# Substitutions in a minibinder against a DUF86 domain-containing protein

A surface that mixes arginines and aspartates with a few hydrophobic side chains poses an awkward problem: a binder must accommodate both charges and still cover the nonpolar patches. The target here, a DUF86 domain-containing protein from Pseudomonadota, presented such a site to a 73-residue helical minibinder.

Target sequence: MKFNTYQAETAAHAARQALILQEAKQRLQQNHSLSALEFSGVAHALQVITESAIGKAKHLLKAQGQVAPVSAYDCFALLHQLRLQTSEELQAWQRAVGLRNRIVHDYLNLDSRVIYRLLETNAYQFMLDFLNTPFQCNPDEVRGIKG

Starting binder: QESNEDIELRLYGLFYDYLERNPNLSGADEALERFIRRFREETGVDEDSDEFQYFADDLERLLRRMRRRARRQ

Here is the predicted structure of the unmutated complex.
Amino acid sequence: MKFNTYQAETAAHAARQALILQEAKQRLQQNHSLSALEFSGVAHALQVITESAIGKAKHLLKAQGQVAPVSAYDCFALLHQLRLQTSEELQAWQRAVGLRNRIVHDYLNLDSRVIYRLLETNAYQFMLDFLNTPFQCNPDEVRGIKG
Amino acid sequence: QESNEDIELRLYGLFYDYLERNPNLSGADEALERFIRRFREETGVDEDSDEFQYFADDLERLLRRMRRRARRQ
Repeated sequence: MKFNTYQAETAAHAARQALILQEAKQRLQQNHSLSALEFSGVAHALQVITESAIGKAKHLLKAQGQVAPVSAYDCFALLHQLRLQTSEELQAWQRAVGLRNRIVHDYLNLDSRVIYRLLETNAYQFMLDFLNTPFQCNPDEVRGIKG
Repeated sequence: QESNEDIELRLYGLFYDYLERNPNLSGADEALERFIRRFREETGVDEDSDEFQYFADDLERLLRRMRRRARRQ
């Protein structure tokens, strides 16, 4: 199925980024800092999983019969309004999108301590969980979202 | 359970989204004041603190960048 292929590809991409983030966390634990190469890899991984999550949020909204908003914030706010994300999950998405916007548009002012804390606390894990949650039926029949 | 850094990221992102939705940037100075106030309210930091000043400077820099972009368009 075209939709099952989308979910499988999304999960596969998330899994590859997860390996990068886990390796970076191990390096941070060992060295108490990341090299410039490692830091750039983490920033890119976080950008990619956030962008993938926005894309999945839009697919889920369409499955709910909604017109998917252009703004990433509106996408997750609408999922929350539909009771498919909690208030706490919405705040987490707002942080993730904020970080992605800093990475893409204001990288020179990105504080490495933000990235380090995110790795140390596994604060990215909710994004991977969202990307890995199966979309179990075709969009016209299912409104369930695993958060 | 949010740290001050988490609140900063979230409010930065929400202010950025506000500016993108208002391409003529009308009301942007009032919005800037609102988001700075909101940071203080959610974090409890003093207005004299380095954290408060860094956040305020961060949003002001973002607004200046968006104003430059709007003038080129």

All structures were modelled, and every effect on binding came from a computed assessment of the interface rather than an experiment. Each round was compared with the reference, the best design up to then. Residues named from 70 upward belong to the target, and lower numbers to the binder.

## Round 1: E to R at position 5, L to M at position 9, R to E at position 65

In the binder's first helix, E5 grazed the target's R117 and L9 rested on L99. R65, in the third helix, brushed H105 and D106. The variant was predicted to bind worse and was dropped. It had no reliable pose, so its contacts were unreadable, though both charge reversals could have introduced repulsion.

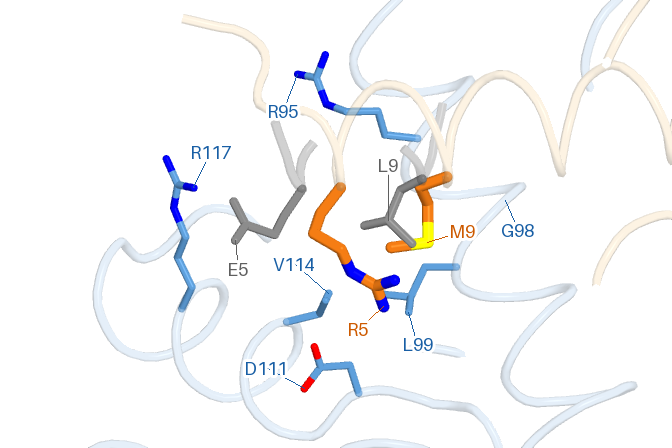
L to M at position 9 and E to R at position 5 near R95, L99 and R117, with old side chains gray, new ones orange and target residues blue. In every panel, a dashed line is a polar contact in that particular model; the description keeps to bonds found in a majority of the models.

## Round 2: S to T at position 3

S3, in the binder's opening loop, made only glancing contact with the target's R117. By the model, threonine made binding more likely, and this became the reference. T3 touched R117 just as lightly, leaving the gain unexplained.

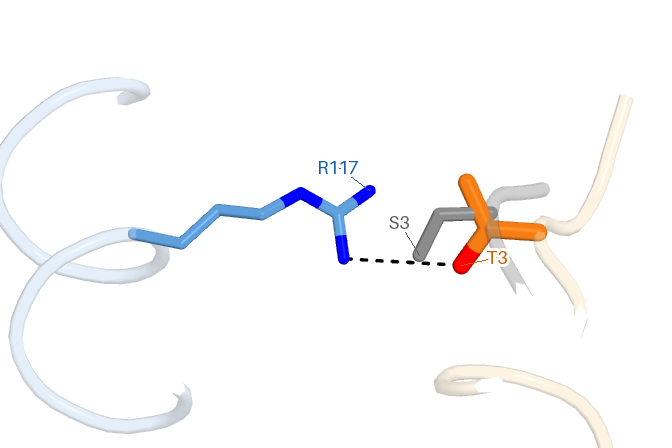
S to T at position 3, beside the target's R117.

## Round 3: L to I at position 14

L14, in the first helix, lay against the target's Y73. Predicted binding worsened, so leucine stayed. I14 reached Y73 and Q94, and the binder gained salt bridges from E8 to R102 and R61 to D106. These contacts did not explain the loss; isoleucine's branching near the backbone may have suited the helix less well.

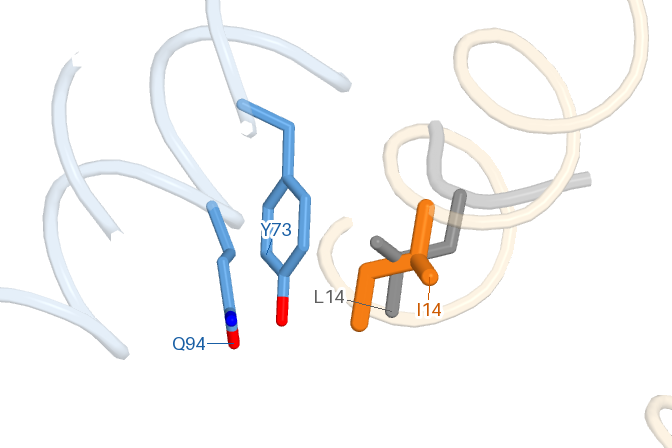
L to I at position 14, with the target's Y73 and Q94.

## Round 4: D to Q at position 6

D6, in the first helix, leaned on the target's R95 and formed a salt bridge with R117. The variant was predicted to bind better and replaced the reference. Q6 kept the R95 contact without the bridge. Perhaps a longer side chain fitted better along that arginine.

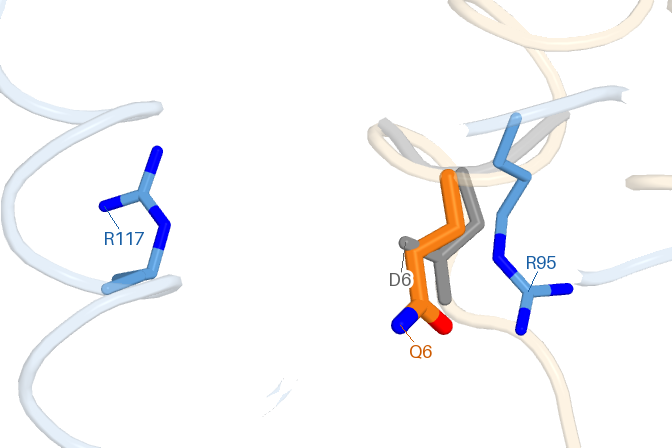
D to Q at position 6, near the target's R95 and R117.

## Round 5: L to R at position 14

In this reference, L14 contacted the target's Y73 and Q94. Arginine left the binder less likely to bind, by the model, and was not kept. R14 retained both partners, while the binder's Y12 reached N101 and R65 reached H105. However, G13 lost its backbone hydrogen bond to Y73, a possible cost in this setting.

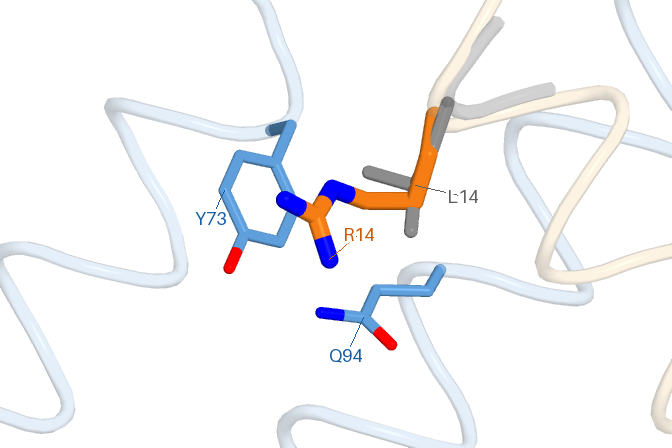
L to R at position 14, with the target's Y73 and Q94.

## Round 6: R to K at position 65

R65 formed a salt bridge with the target's D106. Lysine improved predicted binding and was carried forward. K65 instead hydrogen-bonded to the backbone of H105, which its compact charged tip may have suited.

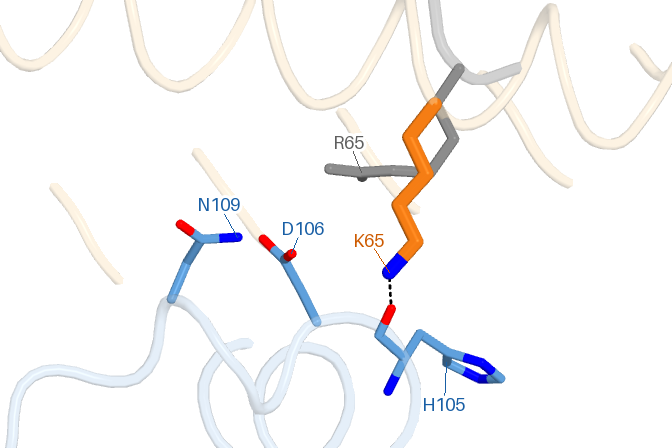
R to K at position 65, near the target's H105, D106 and N109.

## Round 7: E to N at position 2, Y to A at position 16, D to E at position 17

The loop residue E2 formed a salt bridge with the target's R95. In the first helix, Y16 lay across N101 and hydrogen-bonded to H105, while D17 hydrogen-bonded to S71 and touched Y73. The model rated this variant far less likely to bind, and it was discarded.

N2 found no lasting partner and A16 kept only N101, although E17 added hydrogen bonds to the A72 and Y73 backbone. Losing the salt bridge or the aromatic ring plausibly mattered, but the effects could not be separated.

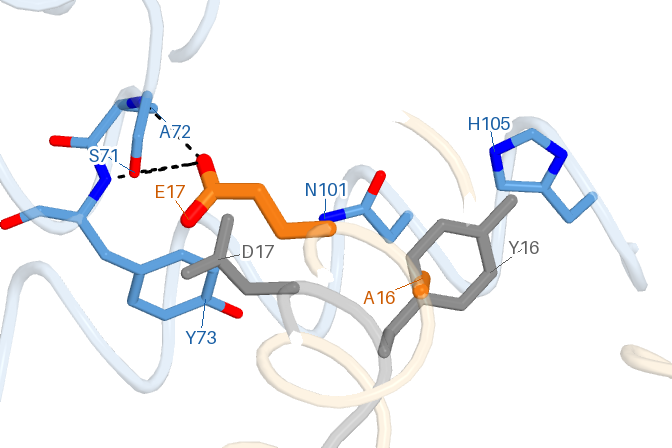
D to E at position 17 and Y to A at position 16, with the target's S71, Y73, N101 and H105.

## Round 8: D to E at position 17

D17 again started against the target's S71 and Y73. With glutamate alone, the binder was predicted to bind worse, so the reference held. E17 kept the same contacts, and its extra length may have fitted poorly. The smaller loss suggested that the other substitutions had contributed in round 7.

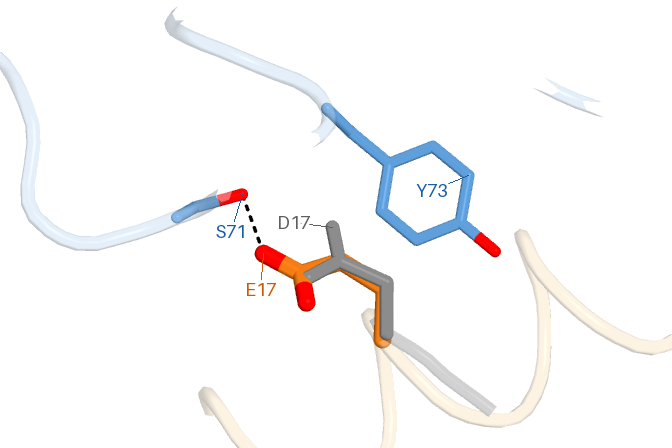
D to E at position 17, with the target's S71 and Y73.

## Round 9: L to R at position 14, D to A at position 58

L14 touched the target's Y73 and Q94. D58, in the third helix, formed a salt bridge with R102 but sat near the like-charged D106. Together the substitutions were predicted to bind better, and both entered the reference.

R14 kept Y73, A58 only skimmed R102 and D106, and the binder's Y54 gained hydrogen bonds to R102 and the N109 backbone. Since R14 alone had hurt an earlier reference, alanine was the likelier contributor, perhaps by relieving repulsion and letting Y54 engage.

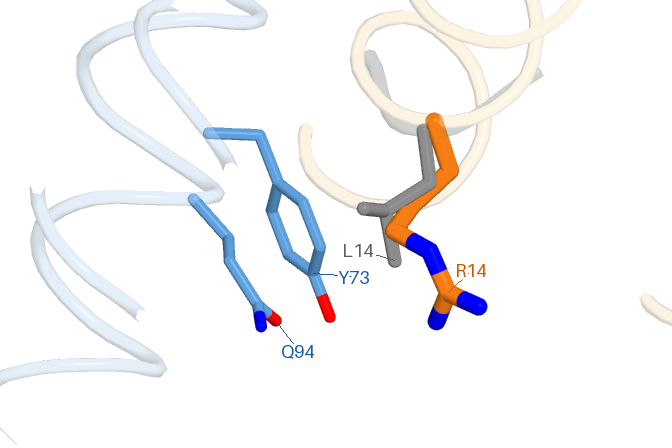
L to R at position 14, beside the target's Y73 and Q94.

## Round 10: E to I at position 2

E2 touched the target's Q91 and paired with R95. Predicted binding fell sharply, and glutamate was retained. I2 made no persistent contact. As with asparagine in round 7, a neutral side chain could not form the salt bridge, the likely cause.

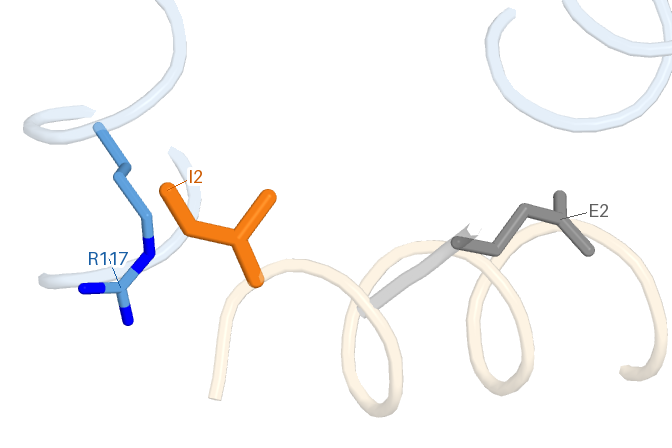
E to I at position 2, with the old binder overlaid on the new pose and the target's R117 drawn.

## Round 11: E to D at position 5, A to Y at position 58, R to H at position 61

E5 formed a salt bridge with the target's R117, and A58 lightly touched R102 and D106. R61, in the third helix, paired with D106 and contacted N109, close to the like-charged R102. This combination was predicted to bind far worse and was set aside.

D5 kept its bridge and Y58 hydrogen-bonded to R102 and D106. But H61 lost the D106 bridge, and the binder's Y54 lost its bonds to R102 and N109. The bulky Y58 may have displaced Y54, though no substitution was isolated.

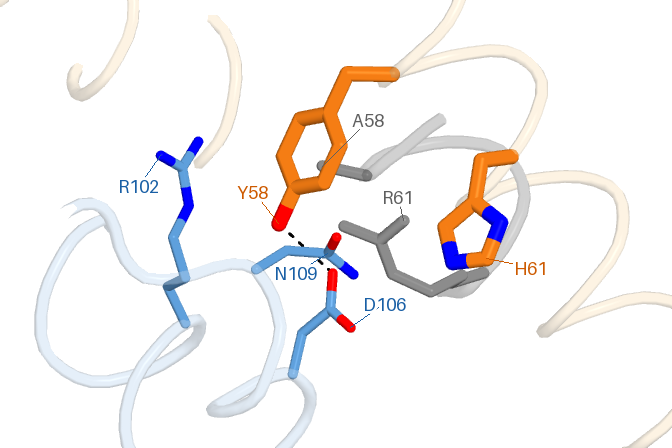
A to Y at position 58 and R to H at position 61, with the target's R102, D106 and N109.

## Round 12: N to V at position 4, E to D at position 5, D to A at position 17

N4, early in the first helix, had no regular partner, and E5 paired with the target's R117. D17 contacted S71 and Y73, near the like-charged D74. The variant was more likely to bind, by the model, and became the reference.

V4 stayed off the target, while D5 held R117 and added V114. A17 still touched Y73, and the binder's E20 took over the S71 hydrogen bond. Removing an acid near D74 may have helped, but the credit belonged to the set.

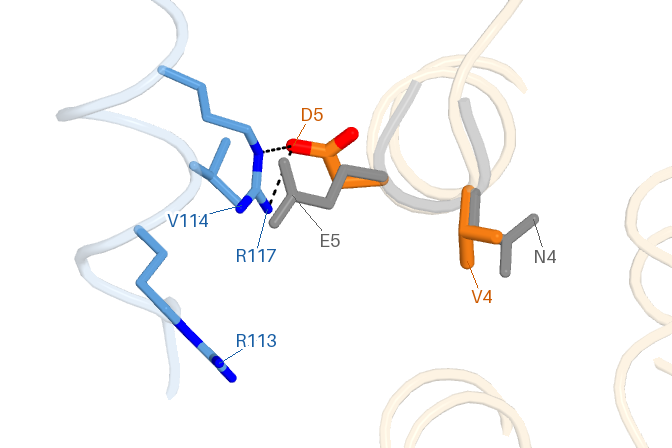
E to D at position 5 and N to V at position 4, near the target's R113, V114 and R117.

## Round 13: Q to E at position 6, F to A at position 35, Q to R at position 53

Q6 lay along the target's R95, whereas F35 in the second helix and Q53 in the third made no sustained target contact. Predicted binding improved, and all three substitutions were kept. Contacts at these positions were unchanged and offered no explanation. E6 may have combined glutamine's length with attraction to R95, although no salt bridge appeared.

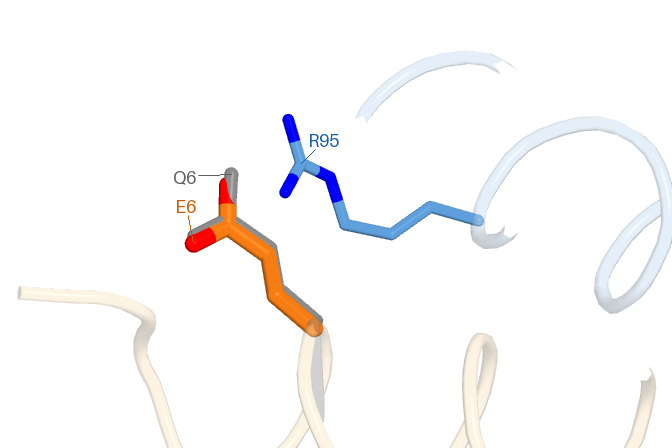
Q to E at position 6, beside the target's R95.

## Round 14: G to M at position 13

G13, in the first helix, just brushed the target's Y73, G98 and N101. The methionine variant was predicted to bind worse and went no further. M13 pressed against Y73, Q94, V97 and G98, so it may have crowded a spot where glycine allowed close approach.

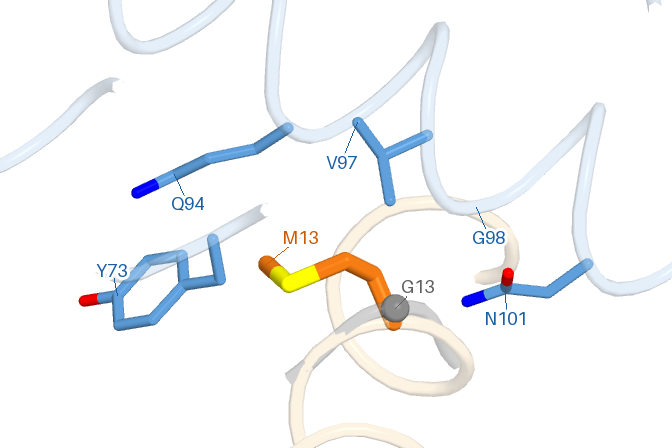
G to M at position 13, among the target's Y73, Q94, V97, G98 and N101.

## Round 15: Y to H at position 16

Y16 covered the target's N101 and H105, hydrogen-bonding to the latter. Predicted binding was essentially unchanged, and tyrosine stayed. H16 hydrogen-bonded to both residues, while the binder's K65 lost its bond to the H105 backbone. Either polar ring seemed to serve.

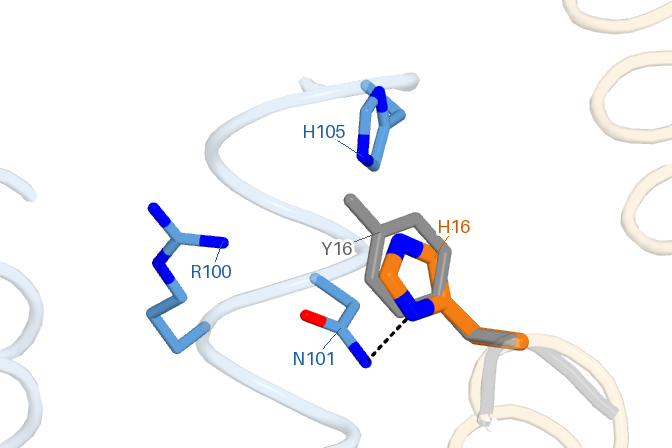
Y to H at position 16, with the target's R100, N101 and H105.

## Round 16: R to K at position 10, A to V at position 17, Y to A at position 54

In the first helix, R10 touched the target's Q94 and A17 touched Y73. Y54, in the third, hydrogen-bonded to R102 and to the backbone of N109 and D111. By the model, the variant was much less likely to bind, and the reference stood.

K10 and V17 kept their partners, but A54 lost all of tyrosine's, and the binder's R14 left Y73. The missing tyrosine was the leading suspect, though it was never tested alone.

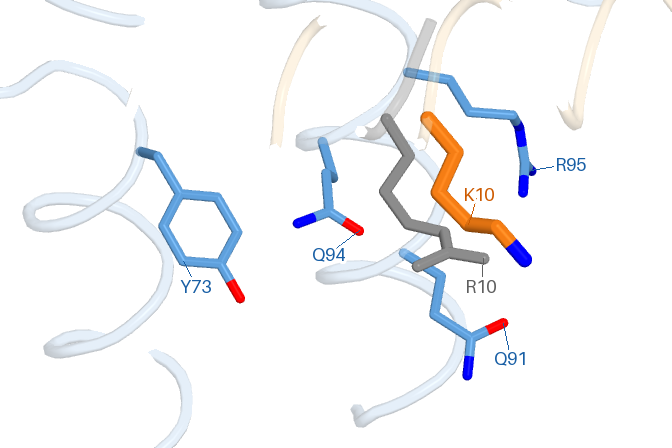
R to K at position 10, with the target's Y73, Q91, Q94 and R95.

## The resulting design

The round 13 design was the best overall. It had a confidently modelled interface and was predicted to bind far better than the start.

Final binder: QETVDEIELRLYGRFYAYLERNPNLSGADEALERAIRRFREETGVDEDSDEFRYFADALERLLRKMRRRARRQ

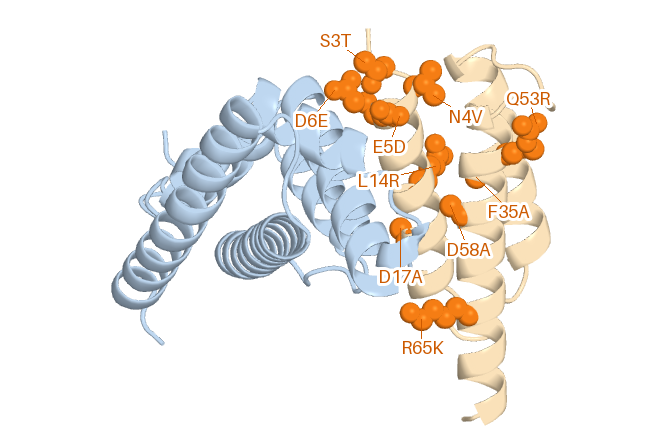
The final complex, with the target pale blue, the binder pale orange and side chains that differ from the start as orange spheres.

## What the target wanted

The predictions favored acidic binder residues facing the target's arginines, most clearly E2 at R95, with D5 at R117 and E8 at R102 also present. Along the first helix, L9 covered L99, R14 lay on Y73, and a polar ring at position 16 met N101 and H105. The third helix supplied Y54 for hydrogen bonds to R102 and the neighboring loop, R61 for D106, and lysine at position 65 for H105.

Small side chains were favored at positions 13, 17 and 58, although the alanines at 17 and 58 arrived with other substitutions. The predictions argued against neutralizing position 2 or filling position 13 with methionine, and less directly against stripping Y54 or placing acids beside the target's D74 and D106. Extra contacts alone did not guarantee better predicted binding.